# Side-chain changes in a minibinder against a CheW-like protein

## The starting design and how it sat

The starting design was a 72-residue minibinder against a CheW-like domain-containing protein from Clostridiaceae. All structures and outcomes here were computed rather than measured, so they remain unverified predictions.

Starting binder: MELTEEEKDAFFDAQDERYENGEDIGPNQAKAFAYFQERIEEEDGPLSKEELKEYAEEILEEMKEEFEELNQ

Target: MDENQYVVFYLDNEEYAIDIVKIHEINRLKEITITRVPRVPHFIEGIINLRGEVVPIINLRKKFGIDPKNISKESRIVIVKIFNKVIGLLVDSVSHVLTFETVEIAPPPEEIKISCDYITGLGKKGKRMIFLLDIEKILHMEEQQELQQMGA

The two are predicted to dock like this:
Amino acid sequence: MDENQYVVFYLDNEEYAIDIVKIHEINRLKEITITRVPRVPHFIEGIINLRGEVVPIINLRKKFGIDPKNISKESRIVIVKIFNKVIGLLVDSVSHVLTFETVEIAPPPEEIKISCDYITGLGKKGKRMIFLLDIEKILHMEEQQELQQMGA
Amino acid sequence: MELTEEEKDAFFDAQDERYENGEDIGPNQAKAFAYFQERIEEEDGPLSKEELKEYAEEILEEMKEEFEELNQ
């Protein structure tokens, strides 16, 4: 059982984190081709073939309304399982793993709760503020249905 | 603290080699990254490129062996 460990990653200049128990693996795009899929939501980068399995890729910059960035050598795909489906999250880079004590986690400000319900906490490490994500809230029901069609 | 690019490269290079060779490392790969970081943080000073590679390979092998034991 993982004891409050979070994988920390960047989108633009901000740090985000996902509970490590939700993450199956972290991959580079070294020789992985993302195949574009027509007529899908704008935040869907495409699909990849991960050891024979078709995995849809969500571009988190696009999902969160952050200016898009070209895929770089530092880019990573964070493979998670949500709702019995394996999904990849494209992020700018993965930096490290952190453990947060309960006193180090604060609720998000009310403005953030209203506009970004997928941010469920703020992790504090010294002067750093890290957005803690609930991956099950990142996709709305309609978006989940769209991803099911891509993997069917 | 944050891992350096060299430290991250060592881990992901080792992971990529195993996948390119068709190895199944099991469902705990993200934890291997955490263990790699922990081992580095226990050291007194920077590790050489060769030392980083050795740690990454050891951790990934341990995770694979643990996975294989659970499947027997």

The binder met the target with its N-terminal loop and two helices. The loop lay against the target strand carrying Val94, Ser95, His96 and Val97. Helix 1 faced target Ile26, Arg28, Arg51 and Arg76, a largely basic surface. Helix 2 covered target Ile20 and Ile23 and rested on the same strand as the loop.

Each variant made one change to the baseline, meaning the best design up to that point, and was compared with it.

## Asp16Glu

Binder Asp16, in helix 1, formed a salt bridge with target Arg28. Lengthening it to glutamate raised predicted affinity, and the variant became the baseline.

Glu16 kept the bridge. Binder Asp9 also paired with Arg28, while the backbone of binder Phe12 lost its hydrogen bond to that arginine. The extra methylene may have let Arg28 settle more comfortably among the binder's acids.

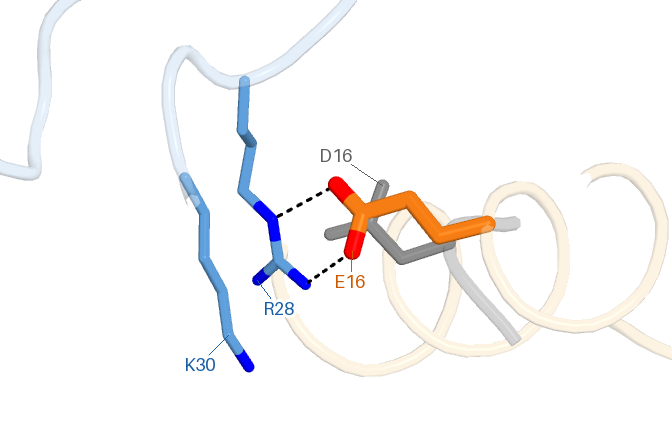
Asp16Glu near target Arg28 and Lys30, with the old side chain in gray, the new one in orange and target residues in blue. Here and below, any dashes link polar atoms that lie close in one sampled model; the discussion ignores those that don't recur across predictions.

## Glu2Asn

In the binder's N-terminal loop, Glu2 hydrogen-bonded to target Tyr10, lay against Tyr10, Ser95 and His96, and paired with Arg128, although the target's acidic Glu15 was close by. With asparagine here, the design ranked lower.

Asn2 hydrogen-bonded to target His96 and Arg128 but no longer touched Tyr10 or Ser95. Losing reach and a salt bridge probably outweighed any relief from charge repulsion.

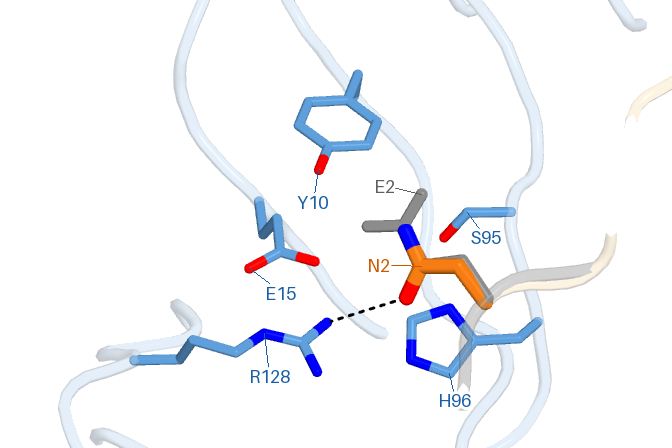
Glu2Asn among target Tyr10, Glu15, Ser95, His96 and Arg128.

## Glu38Phe

Binder Glu38, in helix 2, rested against target Met1. Its replacement by phenylalanine was disfavored by the calculation.

The ring lay against target Gln5 instead. That polar neighbor may have offered a large hydrophobic group too little burial.

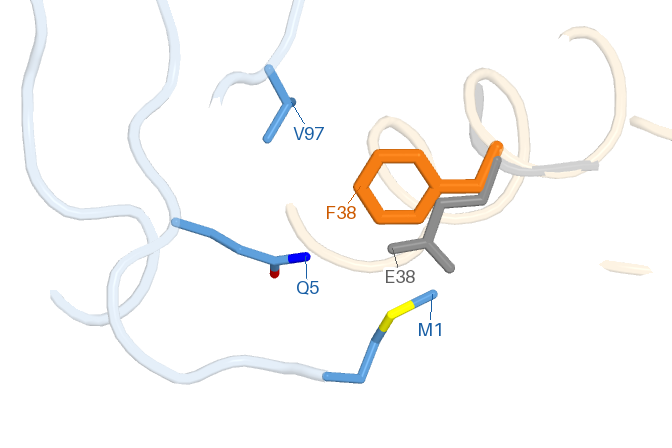
Glu38Phe with target Met1, Gln5 and Val97.

## Glu16Leu

Leucine replaced binder Glu16, the helix 1 partner of target Arg28. Predicted affinity fell steeply.

Leu16 touched target Lys30 and Glu31, and the salt bridge was gone. This suggested that the position needed its negative charge, for which nonpolar contact was a poor substitute.

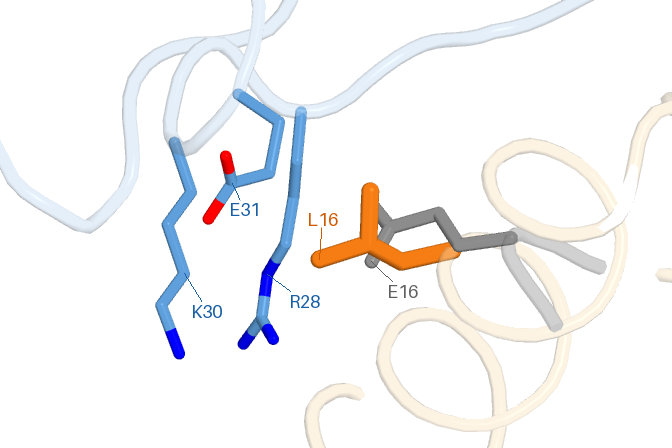
Glu16Leu beside target Arg28, Lys30 and Glu31.

## Gln37Met

From helix 2, binder Gln37 lay across target His96 and Val97 and hydrogen-bonded to the Val97 backbone. When it became methionine, the modelled interface deteriorated badly.

Met37 touched the same residues but could not make the bond. Binder Glu2 and Leu3 also lost their hydrogen bonds to target Tyr10 and Ser95, respectively. The glutamine amide likely helped align the binder along this strand, which similar bulk alone could not do.

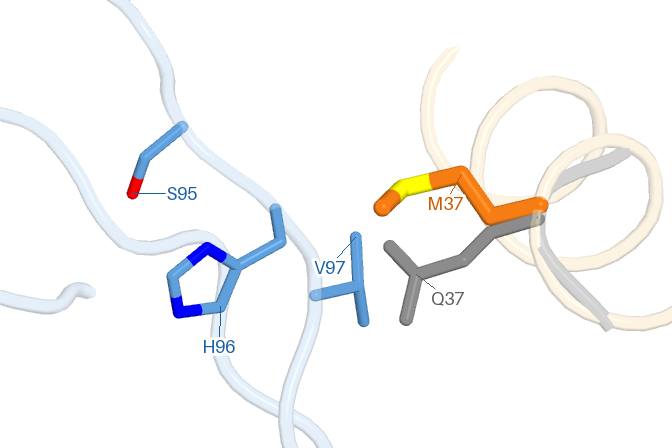
Gln37Met alongside target Ser95, His96 and Val97.

## Leu3Val

Binder Leu3, in the N-terminal loop, shared a backbone hydrogen bond with target Ser95. A change to valine was predicted to be very harmful.

Val3 only grazed Ser95, and binder Phe33 lost contact with target Val94. Valine branches right beside the backbone, which may have shifted the loop out of bonding position. A side chain can matter even when the contact runs through the main chain.

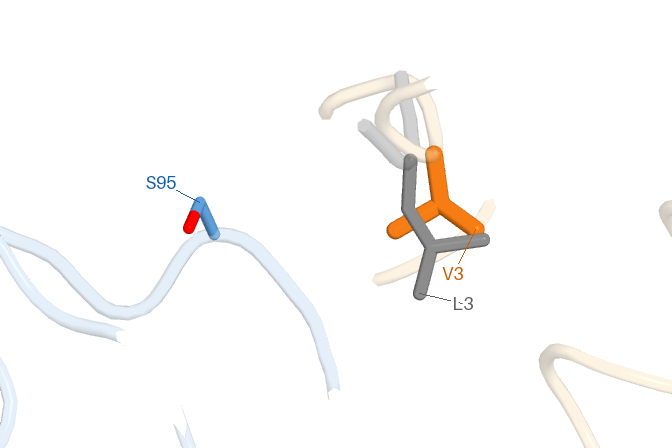
Leu3Val next to target Ser95.

## Gln29Asn

In the baseline, binder Gln29 of helix 2 leaned on target Glu25 and made a main-chain hydrogen bond with target His24. Shortening it to asparagine lowered predicted affinity.

Both interactions survived, so the contacts did not explain the result.

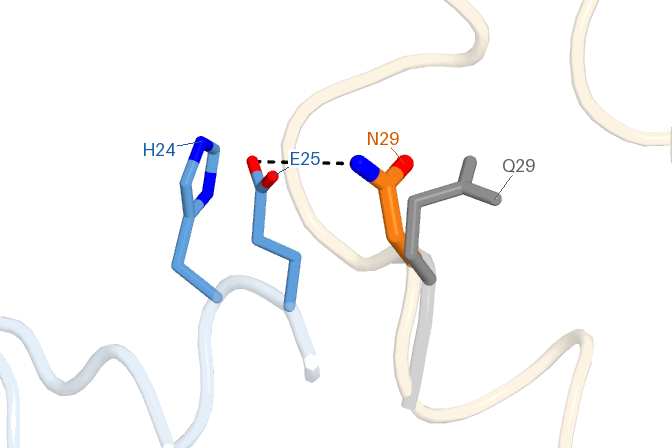
Gln29Asn with target His24 and Glu25.

## Ala30Phe

Binder Ala30, in helix 2, nestled against target Ile20 and Ile23, its backbone bonded to that of target His24. The phenylalanine variant ranked far lower.

Phe30 still touched both isoleucines, but neither it nor binder Gln29 kept a backbone bond to His24. The ring suited the hydrophobic patch chemically, yet was probably too large to let the main chains approach.

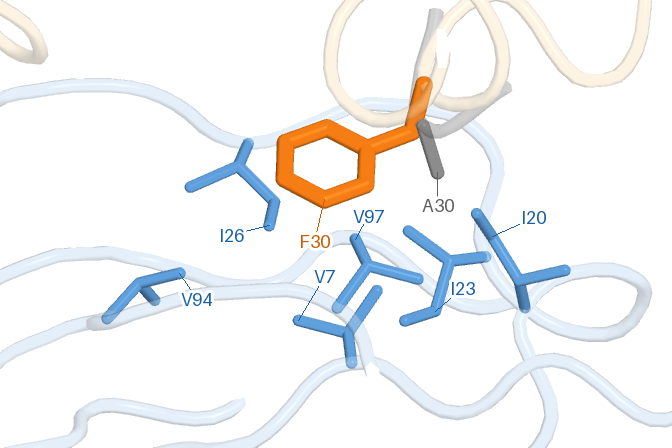
Ala30Phe amid target Val7, Ile20, Ile23, Ile26, Val94 and Val97.

## Phe33Arg

The ring of binder Phe33, in helix 2, covered target Val94, His96 and Val97. The calculation strongly disfavored arginine in its place.

Arg33 made only glancing contact with target Ile26, Val94 and Ser95, and the binder's N-terminal loop lost its hydrogen bonds to target Tyr10 and Ser95. A flexible, charged side chain presumably could not replace a flat ring on this mostly nonpolar surface.

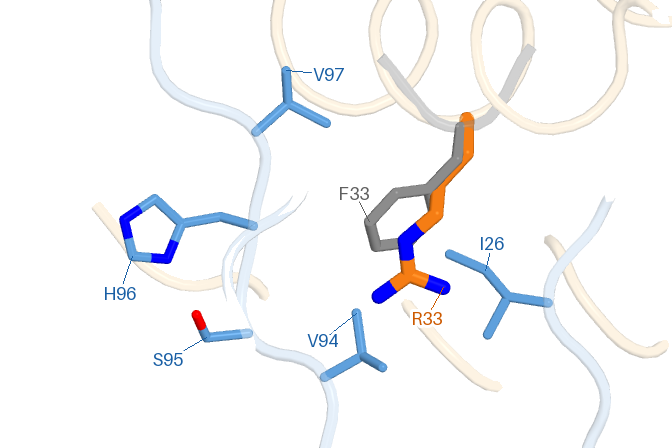
Phe33Arg facing target Ile26, Val94, Ser95, His96 and Val97.

## Ala34Pro

Proline replaced binder Ala34, which touched target Val97 from helix 2. The modelled interface deteriorated sharply.

Pro34 kept that contact and added target Gln5 and Ile20, so lost packing was not the explanation. Proline lacks the backbone NH that helices use for hydrogen bonding, and it may have strained helix 2.

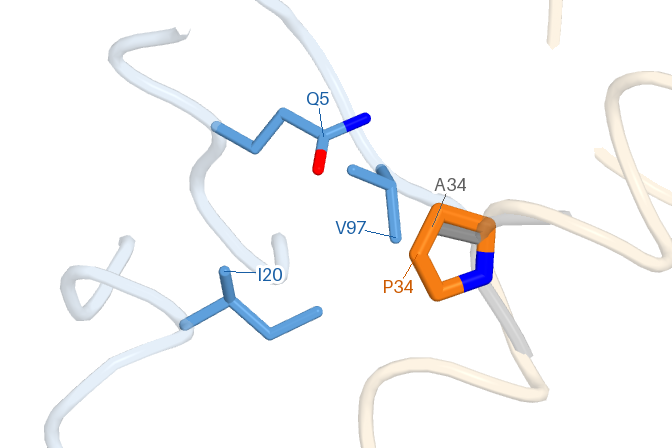
Ala34Pro near target Gln5, Ile20 and Val97.

## Leu3Phe

Binder Leu3, whose backbone tied the loop to target Ser95, was enlarged to phenylalanine. Predicted affinity fell.

Phe3 lay against target His96 without the Ser95 bond. Among other shifts, binder Phe33 left His96 and met target Ile26, and binder Glu2 lost its hydrogen bond to target Tyr10. The new ring may have displaced the loop while supplying some packing in return, which would fit a milder penalty than valine's.

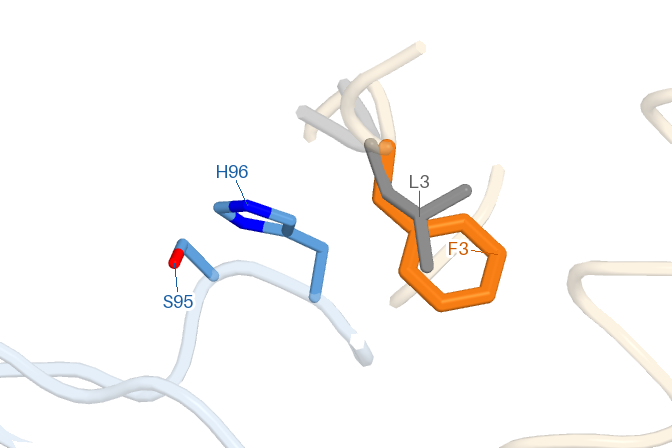
Leu3Phe beside target Ser95 and His96.

## Tyr19His

Binder Tyr19, in helix 1, rested against target Arg51. Histidine here improved the modelled interface, and the change joined Glu16 in the baseline.

His19 stayed against Arg51 and also hydrogen-bonded to it. In the loop between the helices, binder Asn28 and the backbone of Pro27 gained hydrogen bonds to target Lys81. Neutral histidine can accept a hydrogen bond from arginine, and its smaller ring may also have let the loop move closer.

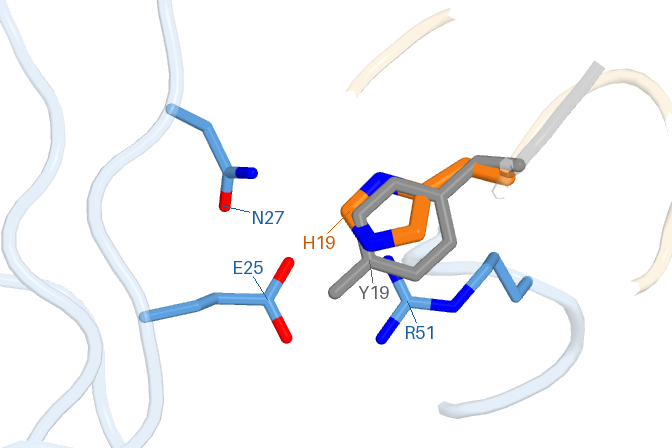
Tyr19His with target Glu25, Asn27 and Arg51.

## Gly26Asp

Binder Gly26, in the loop between the helices, just brushed target His24. Substituting aspartate was predicted to be highly harmful.

Asp26 made scarcely any contact either. Binder Gln29 gained a hydrogen bond to target Glu25, but binder His19 parted from target Arg51, and binder Pro27 lost its bond to target Lys81. Glycine allows backbone angles that are costly for other residues, so the change likely reshaped the loop.

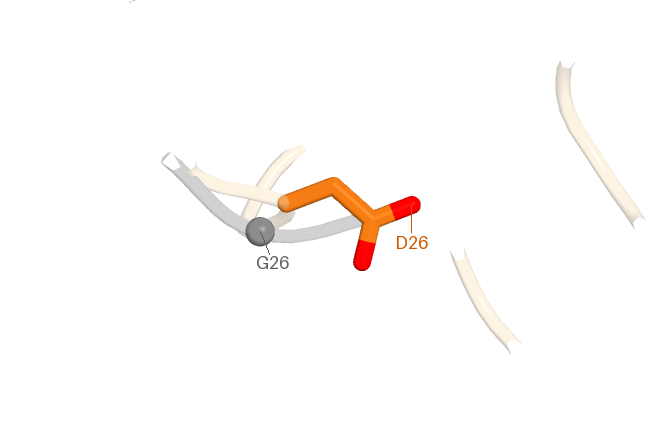
Gly26Asp, with no target residue near enough to be drawn.

## Glu16Asp

Binder Glu16, still paired with target Arg28, was returned to aspartate, now with His19 present. This variant ranked lower than the baseline.

Asp16 kept the salt bridge, and the backbone bond from binder Phe12 to Arg28 reappeared. However, binder His19 lost target Arg51, binder Ala30 lost target Ile20, and binder Glu5 came near the like-charged target Glu74. The shorter acid apparently reached its partner at some cost to the fit elsewhere.

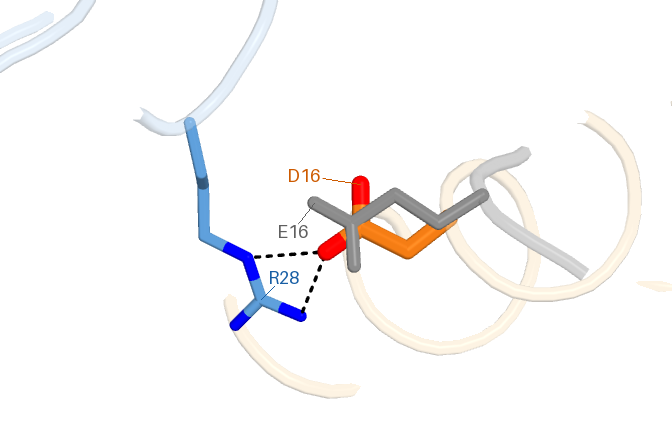
Glu16Asp opposite target Arg28.

## Leu3Gly

A change to glycine removed the side chain of binder Leu3, the loop residue bonded to the backbone of target Ser95. A large fall in predicted affinity followed.

Gly3 had no lasting contact with the target, and binder Glu2 lost both its hydrogen bond to target Tyr10 and its contact with Ser95. The loop had probably become too flexible to stay against the strand.

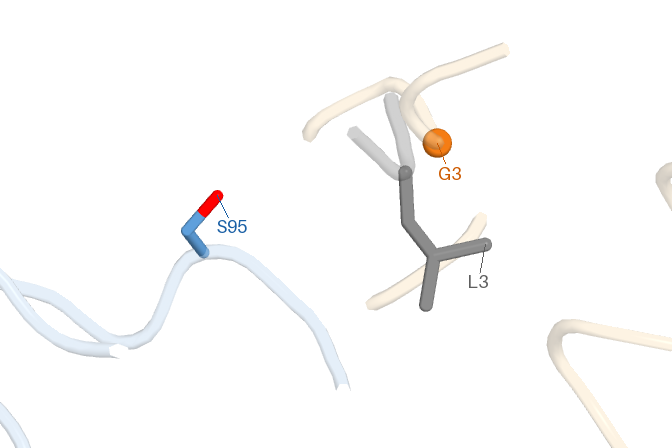
Leu3Gly near target Ser95.

## Leu3Asp

Aspartate put a negative charge at binder position 3, where leucine had made the main-chain bond to target Ser95. The calculation heavily disfavored it.

The variant could not be placed reliably on the target, so its contacts were uncertain. Taken with valine, phenylalanine and glycine, the result suggested that leucine's shape and nonpolar character helped position the loop.

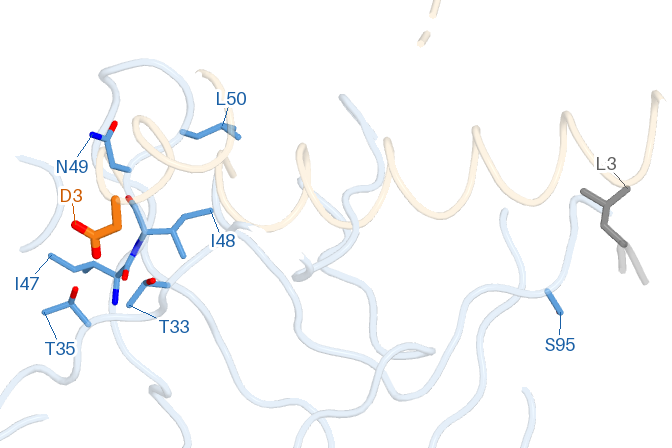
Leu3Asp laid onto the earlier design's pose, with target Thr33, Thr35, Ile47, Ile48, Asn49, Leu50 and Ser95.

## Gln15Leu

Binder Gln15 reached from helix 1 to hydrogen-bond with the backbone of target Ile26. With leucine there, the design ranked much lower.

Leu15 merely skimmed Ile26. The binder's hydrogen bonds to target Lys81 disappeared, as did the backbone bond between binder Ala30 and target His24. The amide probably served as an anchor whose loss loosened neighboring contacts.

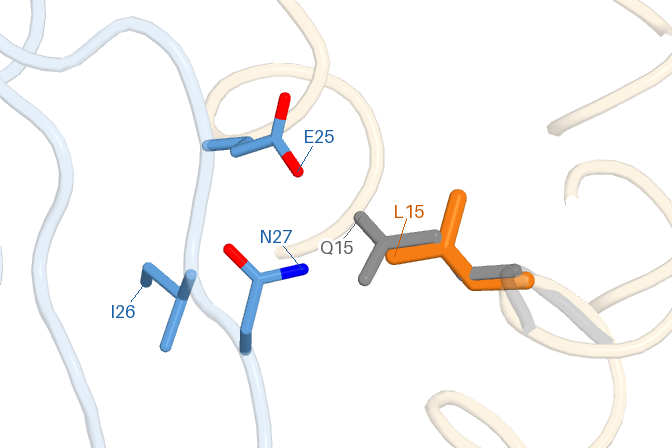
Gln15Leu alongside target Glu25, Ile26 and Asn27.

## The final design: Asp16Glu and Tyr19His

The best design carried Asp16Glu and Tyr19His. It ranked far higher than the start, and its interface was predicted with confidence.

Final binder: MELTEEEKDAFFDAQEERHENGEDIGPNQAKAFAYFQERIEEEDGPLSKEELKEYAEEILEEMKEEFEELNQ

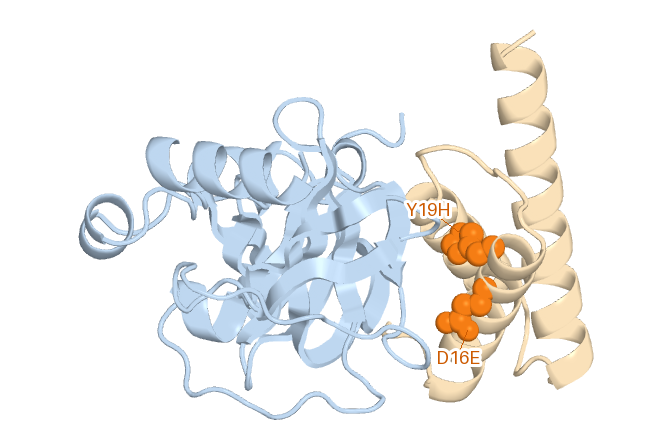
The whole final complex, with the target in pale blue, the binder in pale orange and the side chains that differ from the start as orange spheres.

## What this target wants from a binder

Along helix 1, the predictions favored polar side chains of suitable reach. Binder position 16 did best with glutamate, which joined Asp9 and Asp13 around target Arg28; aspartate was poorer and leucine far poorer. Histidine was preferred to tyrosine at position 19, facing target Arg51. Binder Phe12 covered target Ile26, Arg28 and Arg76, but was never varied.

The predictions also favored hydrogen bonds to the target's backbone. Glutamines at binder positions 15 and 37 bonded to target Ile26 and Val97, respectively, and nonpolar replacements were costly. Among the residues tried at binder position 3, only leucine kept the main-chain bond to target Ser95.

On the target's hydrophobic surface, the favored arrangement was binder Phe33 flanked by small Ala30 and Ala34. Elsewhere in the binder, glutamates at 2 and 38, glycine at 26 and glutamine at 29 each outranked the one alternative tried.

The calculation argued against charge at binder positions 3, 26 and 33, bulk at 30, proline at 34 and an aromatic ring at 38. Many of the largest predicted losses came with broken hydrogen bonds away from the changed residue, so each change is best judged across the whole interface.